User: The target is cell division protein ZapA from Bacteroidota: MRDQLISVIIADRPYRVSVKSEEEEQRFREAGKLIKEKMTEYAQAYSFRDTQDILAILALQFVVESLTMSNSLQDRPKLLEQLTLIEQLLDDCLKEANAH

The starting antibody Fv, numbered sequentially along each chain (H: heavy, L: light; unprefixed residues are the target's), is: VH: EVQLLESGGGLVQPGGSLRLSCAASGLTVRYSAMTWVRQAPGKGLEWVSGIKSGSDITYYADSVKGRFTISRDNSKNTLYLQMNSLRAEDTAVYYCAKKFDLFGNFPYWGQGTLVTVSS VL: DIQMTQSPSSLSASVGDRVTITCRSSQGVSSYLAWYQQKPEKAPQSLIYAISNLMSGVPSRFSGSGSGTDFTLTISNLQPEDFATYYCQQSYSYPLTFGGGTKVEIK

Computed backbone of the complex, before any changes:
Amino acid sequence: MRDQLISVIIADRPYRVSVKSEEEEQRFREAGKLIKEKMTEYAQAYSFRDTQDILAILALQFVVESLTMSNSLQDRPKLLEQLTLIEQLLDDCLKEANAH
Amino acid sequence: EVQLLESGGGLVQPGGSLRLSCAASGLTVRYSAMTWVRQAPGKGLEWVSGIKSGSDITYYADSVKGRFTISRDNSKNTLYLQMNSLRAEDTAVYYCAKKFDLFGNFPYWGQGTLVTVSS
Amino acid sequence: DIQMTQSPSSLSASVGDRVTITCRSSQGVSSYLAWYQQKPEKAPQSLIYAISNLMSGVPSRFSGSGSGTDFTLTISNLQPEDFATYYCQQSYSYPLTFGGGTKVEIK
Repeated sequence: MRDQLISVIIADRPYRVSVKSEEEEQRFREAGKLIKEKMTEYAQAYSFRDTQDILAILALQFVVESLTMSNSLQDRPKLLEQLTLIEQLLDDCLKEANAH
Repeated sequence: EVQLLESGGGLVQPGGSLRLSCAASGLTVRYSAMTWVRQAPGKGLEWVSGIKSGSDITYYADSVKGRFTISRDNSKNTLYLQMNSLRAEDTAVYYCAKKFDLFGNFPYWGQGTLVTVSS
Repeated sequence: DIQMTQSPSSLSASVGDRVTITCRSSQGVSSYLAWYQQKPEKAPQSLIYAISNLMSGVPSRFSGSGSGTDFTLTISNLQPEDFATYYCQQSYSYPLTFGGGTKVEIK
């Protein structure tokens, strides 16, 4: 199975996404479940105005985490060298998986 | 809804060891910044340890560094605090708490478990 | 480490009073300042995040203000359920630290 359309529910709305593997499908489904969980968690704890506010805060949180991870890896040169090698190995594996 | 339930507290002698557990529901421990906060009887709140969302990066207060280890078991959705070389000053109620990554406050707390270190 | 100094350590007040609790940090903490309420033998409850934003269900008689190193929790029209201990907390840098607490007592 190379390409498959799946539905991911975010804020009670279905979104159709194309996935190329069972691993990618699982990542999209796990992400959808996590977004729903975080939205419920935040709505219970905080007085956000509406769903748009909750989604904006979640987007900000995940982007900040991504930027922090990048900076942390860049500030640790030895670890960066190892991660670059792993990234190259993963790219090679991904190219081979996509050829199937 | 989020629920955090601590267990594993009790009476232990100085130099002993104890492992605290925090079972979580309504949140996924793997993707949550989790923390331990303690309160000695009649005293204020003291942050003890934390573990970062989505990683194995951990933080410790100087008072416990080298003796306590925070960890989690993602398959059991449970946070742990391994406490070794316990001292009388470690006597406290230990709370498990969820940290809000963006603003850094603790919106969800367990009810606490009492650890008493006494001969 | 960032030290958080609360004052007063305790205060006595009557229902209906306006009380003010201050929290001073040893260095700037940007907007990473929170307030907690704790009643005897209970876990703390988050009241305010990011200096001035109320948590869900917190009455509007609570307010937070401040900037830099100086922060204030104000309770207007004090109610019987507000007699508790209050803590400030910074999350600007590890280790995370709390103020020493302010006990608000009846009369």

Expert: All structures and binding outcomes here come from computational prediction, not measurement.

User: Does the H:R30N variant bind the target more tightly than the starting sequence?

Expert: No, just as tightly, by prediction. H:Arg30 in CDR-H1 only grazes target Glu30, and asparagine makes no lasting contact, so there seems little to lose. The parent sequence stays.

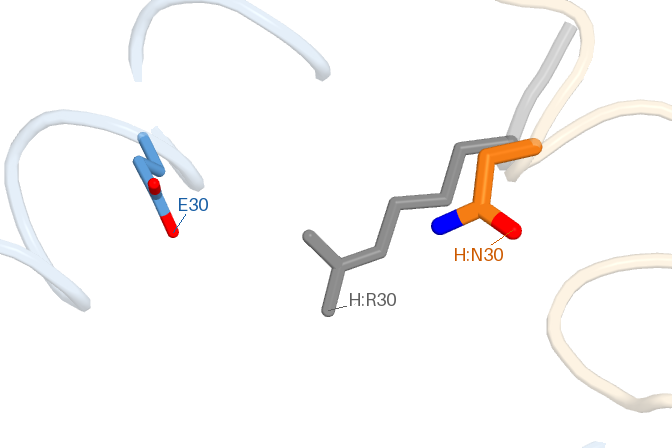
H:R30N beside target Glu30, with the old side chain gray, the new one orange and target residues blue. The close-ups each come from a single predicted structure, whose polar contacts are dashed; the text counts only contacts that most of the models share.

User: How would you describe the impact of H:F100L with H:Y108N?

Expert: Negative, most likely. In CDR-H3, H:Phe100 rests against Tyr42, Tyr46 and Ile57, while H:Tyr108 lies on Glu41 and Ala45 and hydrogen-bonds to the Glu41 backbone. Losing both rings may cost packing, but the variant cannot be placed reliably, so the cause is uncertain.

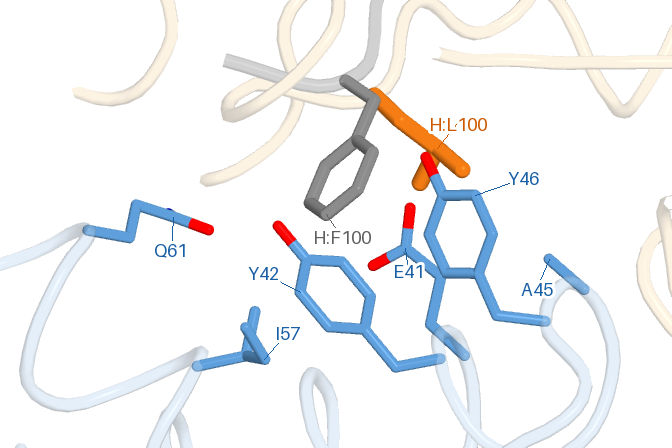
H:F100L near target Tyr42, Tyr46 and Ile57.

User: So if I introduce H:D101E and L:S56R, does binding go down?

Expert: No, it is predicted to go up. H:Asp101 hydrogen-bonds to Gln61; the longer glutamate still touches Gln61 but reaches Lys38 for a salt bridge and Tyr42 for a hydrogen bond. Both sit near the like-charged Glu65. In CDR-L2, L:Arg56 keeps serine's contacts with Ala45 and Tyr46 and adds a hydrogen bond to the Ala43 backbone. Extra reach may help at either position, and both enter the parent sequence.

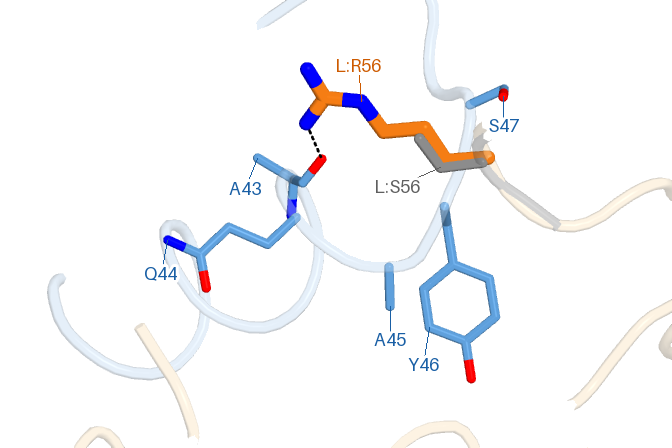
L:S56R beside target Ala43, Ala45 and Tyr46.

User: What would you expect H:L102I to do to binding strength, if anything?

Expert: Probably nothing. H:Leu102 in CDR-H3 nestles against Ile57, Leu60 and Gln61. Isoleucine loses Ile57 but keeps the other two, apparently enough for this largely hydrophobic patch. Leucine stays.

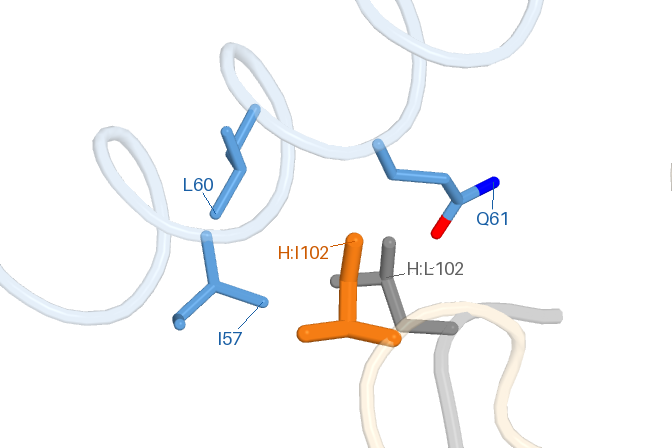
H:L102I with target Ile57, Leu60 and Gln61.

User: If the binder carried H:T28H and H:Y108S, would its binding get stronger?

Expert: No, it is predicted to weaken instead. H:Thr28 in CDR-H1 hydrogen-bonds to Glu37 through both backbone and side chain; histidine leans on Glu37 but keeps only one bond. H:Ser108 loses tyrosine's hold on Glu41 and Ala45, and the binder shifts. Either loss could be responsible.

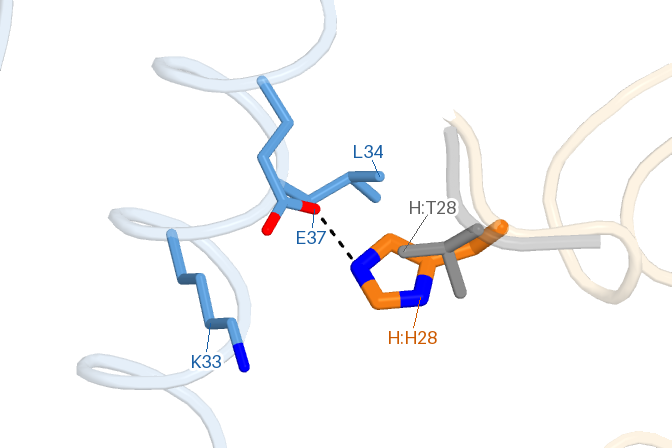
H:T28H near target Lys33, Leu34 and Glu37.

User: Pick the right word for binding with H:Y31F and H:N105Y: stronger or weaker?

Expert: Much weaker, in the prediction. H:Tyr31 in CDR-H1 hydrogen-bonds to Glu30, covers Leu34 and bonds through its backbone to Lys38, while H:Asn105 in CDR-H3 hydrogen-bonds to Tyr46. Phenylalanine lacks the hydroxyl, and tyrosine at 105 may be too bulky, but no dependable binding mode emerges to check either idea.

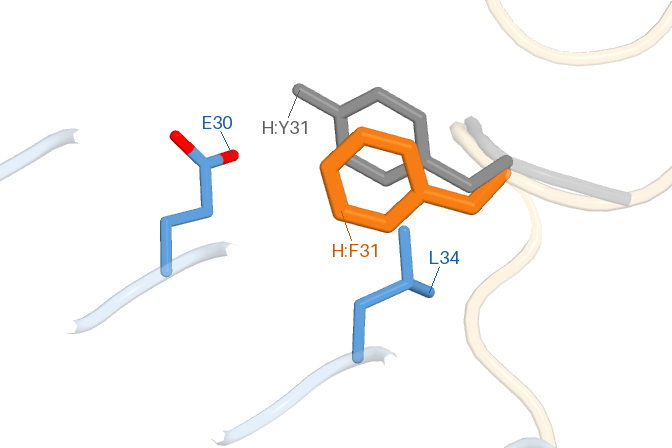
H:Y31F, laid onto the earlier design's pose, near target Glu30 and Leu34.

User: Does the L:M55A variant bind more tightly than the parent sequence?

Expert: No, less tightly, as modelled. L:Met55 in CDR-L2 presses against Ala45 and Tyr46, whereas alanine only brushes Ala45 and Ser47. H:Pro107 and H:Tyr108 gain contacts with Ala45, yet these apparently cannot replace the long nonpolar side chain.

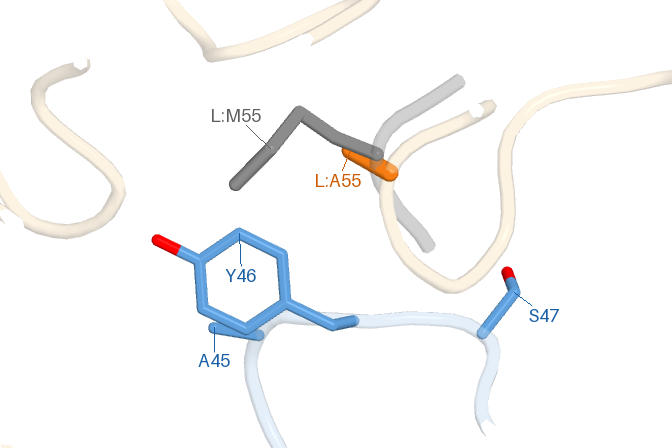
L:M55A beside target Ala45, Tyr46 and Ser47.

User: What is the impact of H:P107T together with L:Y49F?

Expert: Most likely negative. H:Pro107 in CDR-H3 and the framework's L:Tyr49 both touch Tyr46, as do their replacements, and threonine adds a hydrogen bond. The binder shifts, with L:Arg56 gaining a bond to the Tyr46 backbone and H:Tyr108 leaving Ala45. These contacts do not clearly explain the decline, though proline's rigidity may matter.

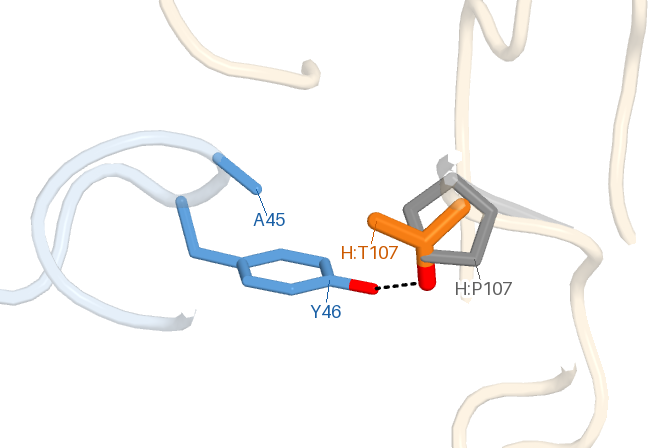
H:P107T near target Ala45 and Tyr46, with the old binder laid onto the new pose.

User: If I introduce H:Y31L and L:Y49F, does binding go down?

Expert: Yes, it is predicted to drop sharply, and the model finds no trustworthy placement. Leucine cannot supply H:Tyr31's hydrogen bond to Glu30, and L:Phe49 lacks a hydroxyl beside Tyr46. The previous round also carries L:Y49F and declines less, which casts suspicion on position 31 without isolating it.

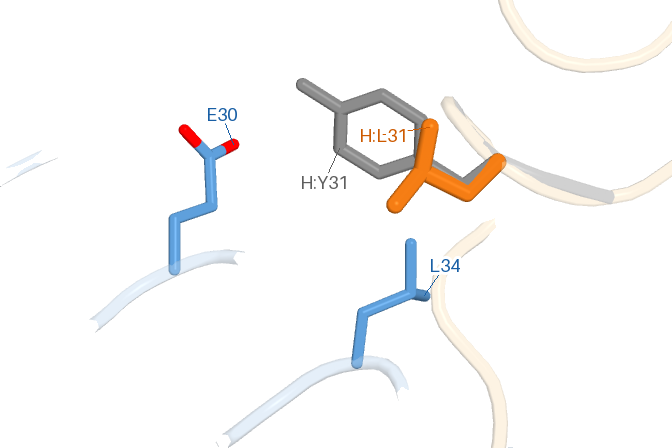
H:Y31L, laid onto the earlier design's pose, near target Glu30 and Leu34.

User: What would you expect from H:F100G with H:E101S?

Expert: Probably no change in binding. Glycine gives up H:Phe100's packing on Tyr42, Tyr46 and Ile57. Serine loses the bonds to Lys38 and Tyr42 but still touches Gln61, and replaces the charge clash with Glu65 by a hydrogen bond. That may offset the losses, or the ring may matter less than its contacts suggest. Neither substitution is kept.

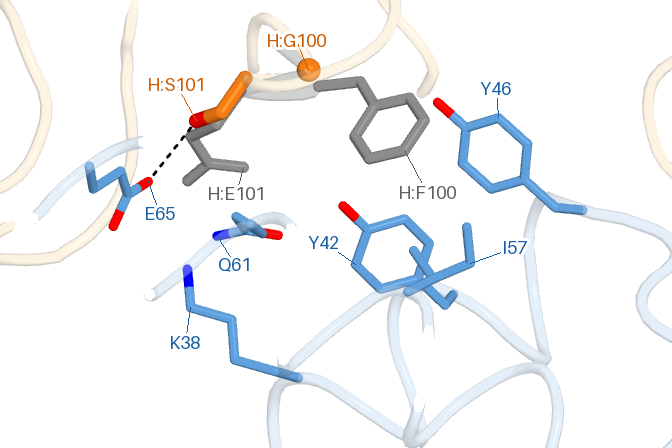
H:F100G and H:E101S among target Lys38, Tyr42, Tyr46, Ile57, Gln61 and Glu65.

User: Would H:T28M and H:E101N make binding stronger?

Expert: No, the prediction is that it weakens. Methionine trades H:Thr28's hydrogen bonds to Glu37 for packing on Lys33, Leu34 and Glu37. H:Asn101 bonds to Glu65 but loses Lys38, Tyr42 and Gln61. The binder shifts, and new contacts from H:Val2, H:Leu27 and H:Tyr108 do not seem to repay the lost polar bonds.

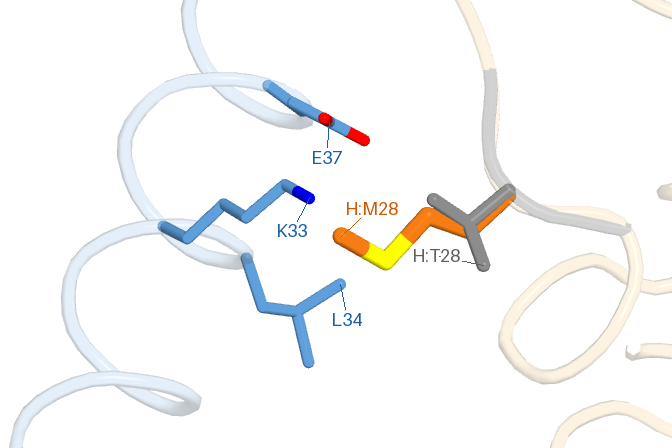
H:T28M near target Lys33, Leu34 and Glu37.

User: Is the H:Y108H variant's binding stronger or weaker?

Expert: Neither; it is computed to be about equal. Histidine loses tyrosine's contact with Ala45 but still lies against Glu41 and hydrogen-bonds to it. A polar ring may suffice here, which would fit the declines in pairs containing asparagine or serine. Tyrosine stays.

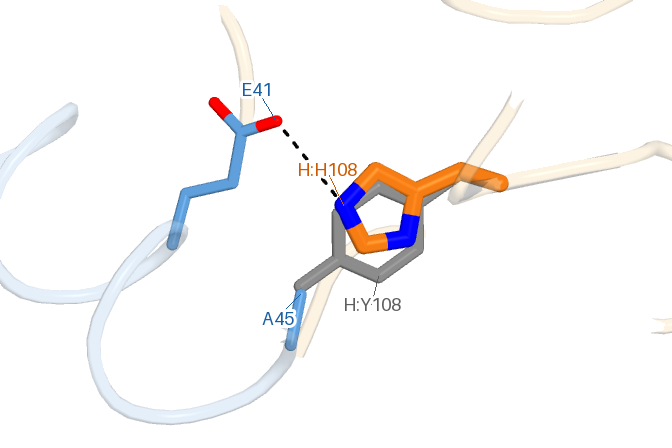
H:Y108H near target Glu41 and Ala45, with the old binder laid onto the new pose.

User: Does a variant with H:E101T and L:R56S bind more tightly than the parent sequence?

Expert: No, less tightly, according to the model. Threonine merely skims Glu65, losing glutamate's contacts with Lys38, Tyr42 and Gln61. L:Ser56 holds Ala45 and Tyr46 but loses the bond to the Ala43 backbone. Shorter reach plausibly hurts, though the two effects cannot be separated.

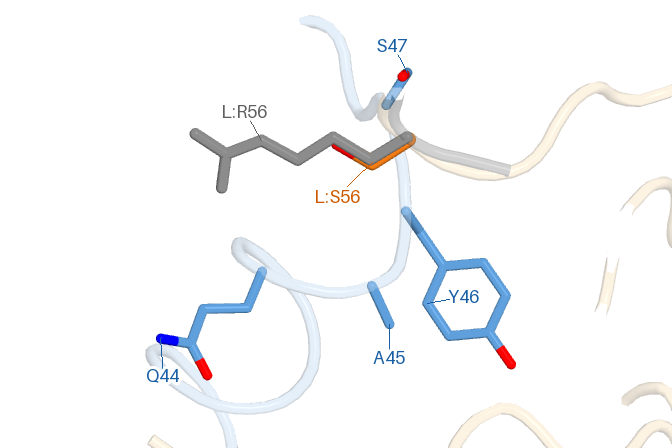
L:R56S near target Ala45 and Tyr46, with the old binder laid onto the new pose.

User: How would you describe the impact of H:Y31R plus L:R56F?

Expert: Strongly negative, most likely. Arginine could in principle pair with Glu30, but may cover Leu34 less well than H:Tyr31's ring. Phenylalanine's side chain cannot make L:Arg56's hydrogen bond to Ala43. With no credible pose for the variant, both explanations are conjecture.

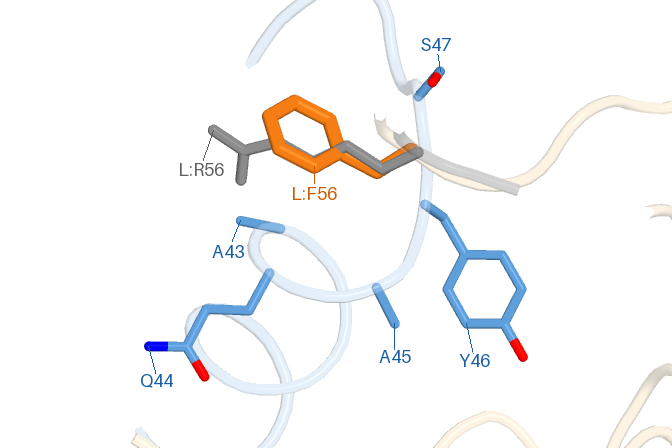
L:R56F near target Ala43, Ala45 and Tyr46.

User: So if I introduce H:K98W and H:Y108H, does binding go down?

Expert: Yes, it is expected to drop. H:Lys98, at the base of CDR-H3, forms a salt bridge with Glu41, which tryptophan exchanges for packing on Tyr42. H:His108 now only grazes Ala45. Since H:Y108H alone is neutral, tryptophan is the likelier cause, leaving Glu41 without either partner.

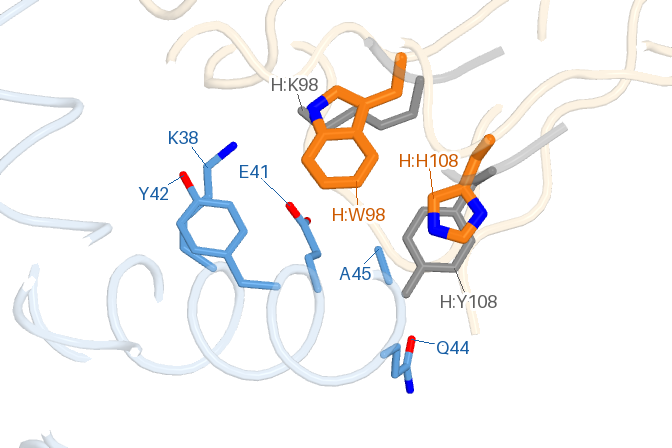
H:K98W and H:Y108H near target Glu41, Tyr42 and Ala45.

User: What would you expect H:K98R to do to binding strength?

Expert: Probably strengthen it. Like lysine, arginine forms a salt bridge with Glu41 and sits near the like-charged Lys38, while H:Pro107 gains contact with Ala45. The contacts change too little to explain much, but the broad guanidinium group may engage the carboxylate better. H:Arg98 joins the parent sequence.

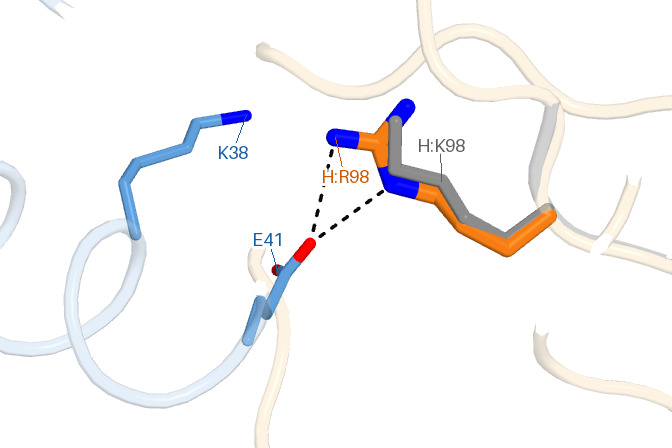
H:K98R near target Lys38 and Glu41, with the old binder laid onto the new pose.

User: If the binder carried H:N105D and L:L54D, would binding get stronger?

Expert: Yes, it is predicted to get stronger. H:Asp105 keeps asparagine's hydrogen bond to Tyr46 and adds packing; a carboxylate is a good acceptor for a tyrosine hydroxyl. Position 54 in CDR-L2 has no lasting target contact before or after. The binder also shifts: H:Phe100 gains Ala45, H:Glu101 packs against Glu65 and H:Leu102 reaches Val64, while H:Phe103 leaves Tyr42, Tyr46 and Ile57. Neither substitution can take sole credit, and both are carried forward.

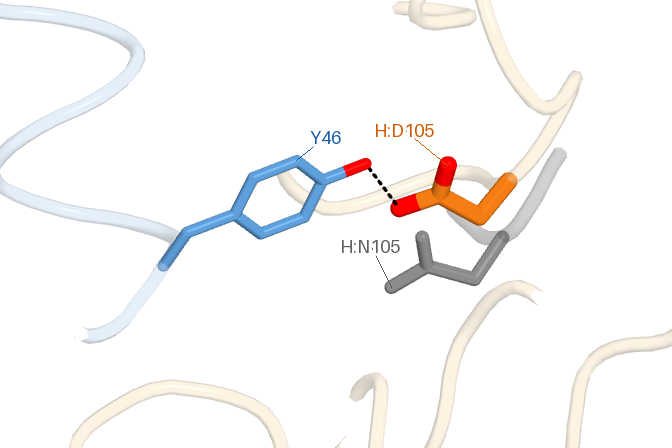
H:N105D beside target Tyr46.

User: Stronger or weaker for the H:F100H variant?

Expert: Neither; predicted binding is about equal. H:Phe100 now contacts Glu41, Tyr42, Ala45 and Tyr46, and histidine keeps only the two tyrosines. H:Phe103 picks up Tyr46 and Phe48, perhaps compensating, while the hydrogen bonds from H:Tyr31 to Glu30 and H:Glu101 to Gln61 lapse. Phenylalanine stays.

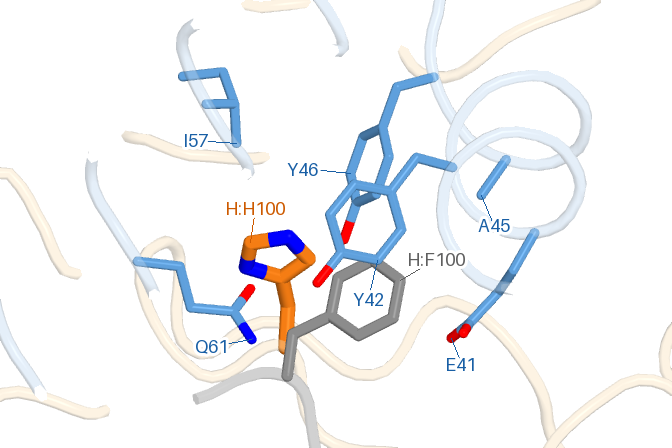
H:F100H among target Glu41, Tyr42, Ala45 and Tyr46.

User: Which design comes out best overall?

Expert: The one carrying H:K98R, H:D101E, H:N105D, L:L54D and L:S56R. It is predicted to bind far better than the start, with moderate confidence in its interface: VH: EVQLLESGGGLVQPGGSLRLSCAASGLTVRYSAMTWVRQAPGKGLEWVSGIKSGSDITYYADSVKGRFTISRDNSKNTLYLQMNSLRAEDTAVYYCARKFELFGDFPYWGQGTLVTVSS VL: DIQMTQSPSSLSASVGDRVTITCRSSQGVSSYLAWYQQKPEKAPQSLIYAISNDMRGVPSRFSGSGSGTDFTLTISNLQPEDFATYYCQQSYSYPLTFGGGTKVEIK

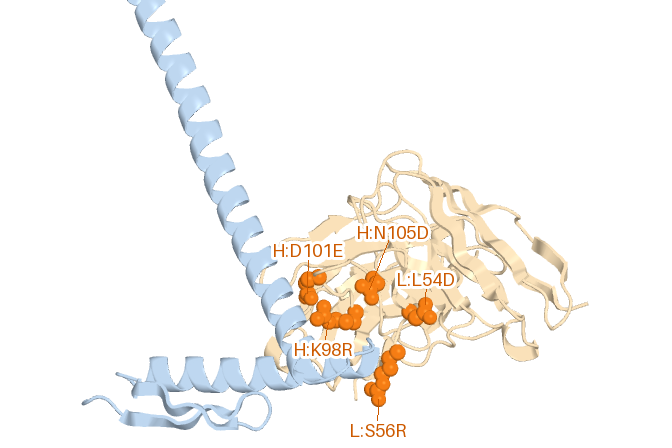
The final complex, with the target pale blue, the binder pale orange and side chains that differ from the start as orange spheres.

User: What does this target want from a binder?

Expert: The predictions favor close attention to Glu41 and the Ala45–Tyr46 corner. Glu41 suits a positive charge at H:98, preferably arginine, and a polar ring at H:108. The corner suits the long nonpolar L:Met55, with H:Pro107 and L:Tyr49 alongside. H:Asp105 and L:Arg56 add hydrogen bonds nearby, though each arrives with a partner substitution.

In CDR-H1, the predictions favor keeping H:Thr28 on Glu37 and H:Tyr31 on Glu30 and Leu34. Every variant replacing that tyrosine fares far worse, albeit always with a second change. H:102 takes leucine or isoleucine against Leu60. H:Glu101 ends up against Gln61 and Glu65 without its earlier salt bridge, so that bridge does not appear essential. H:30 and H:100 look more forgiving.

They disfavor shrinking L:Met55 and, on the evidence of paired substitutions, removing the charge at H:98, putting a small side chain at H:108, or giving up the CDR-H1 hydrogen bonds.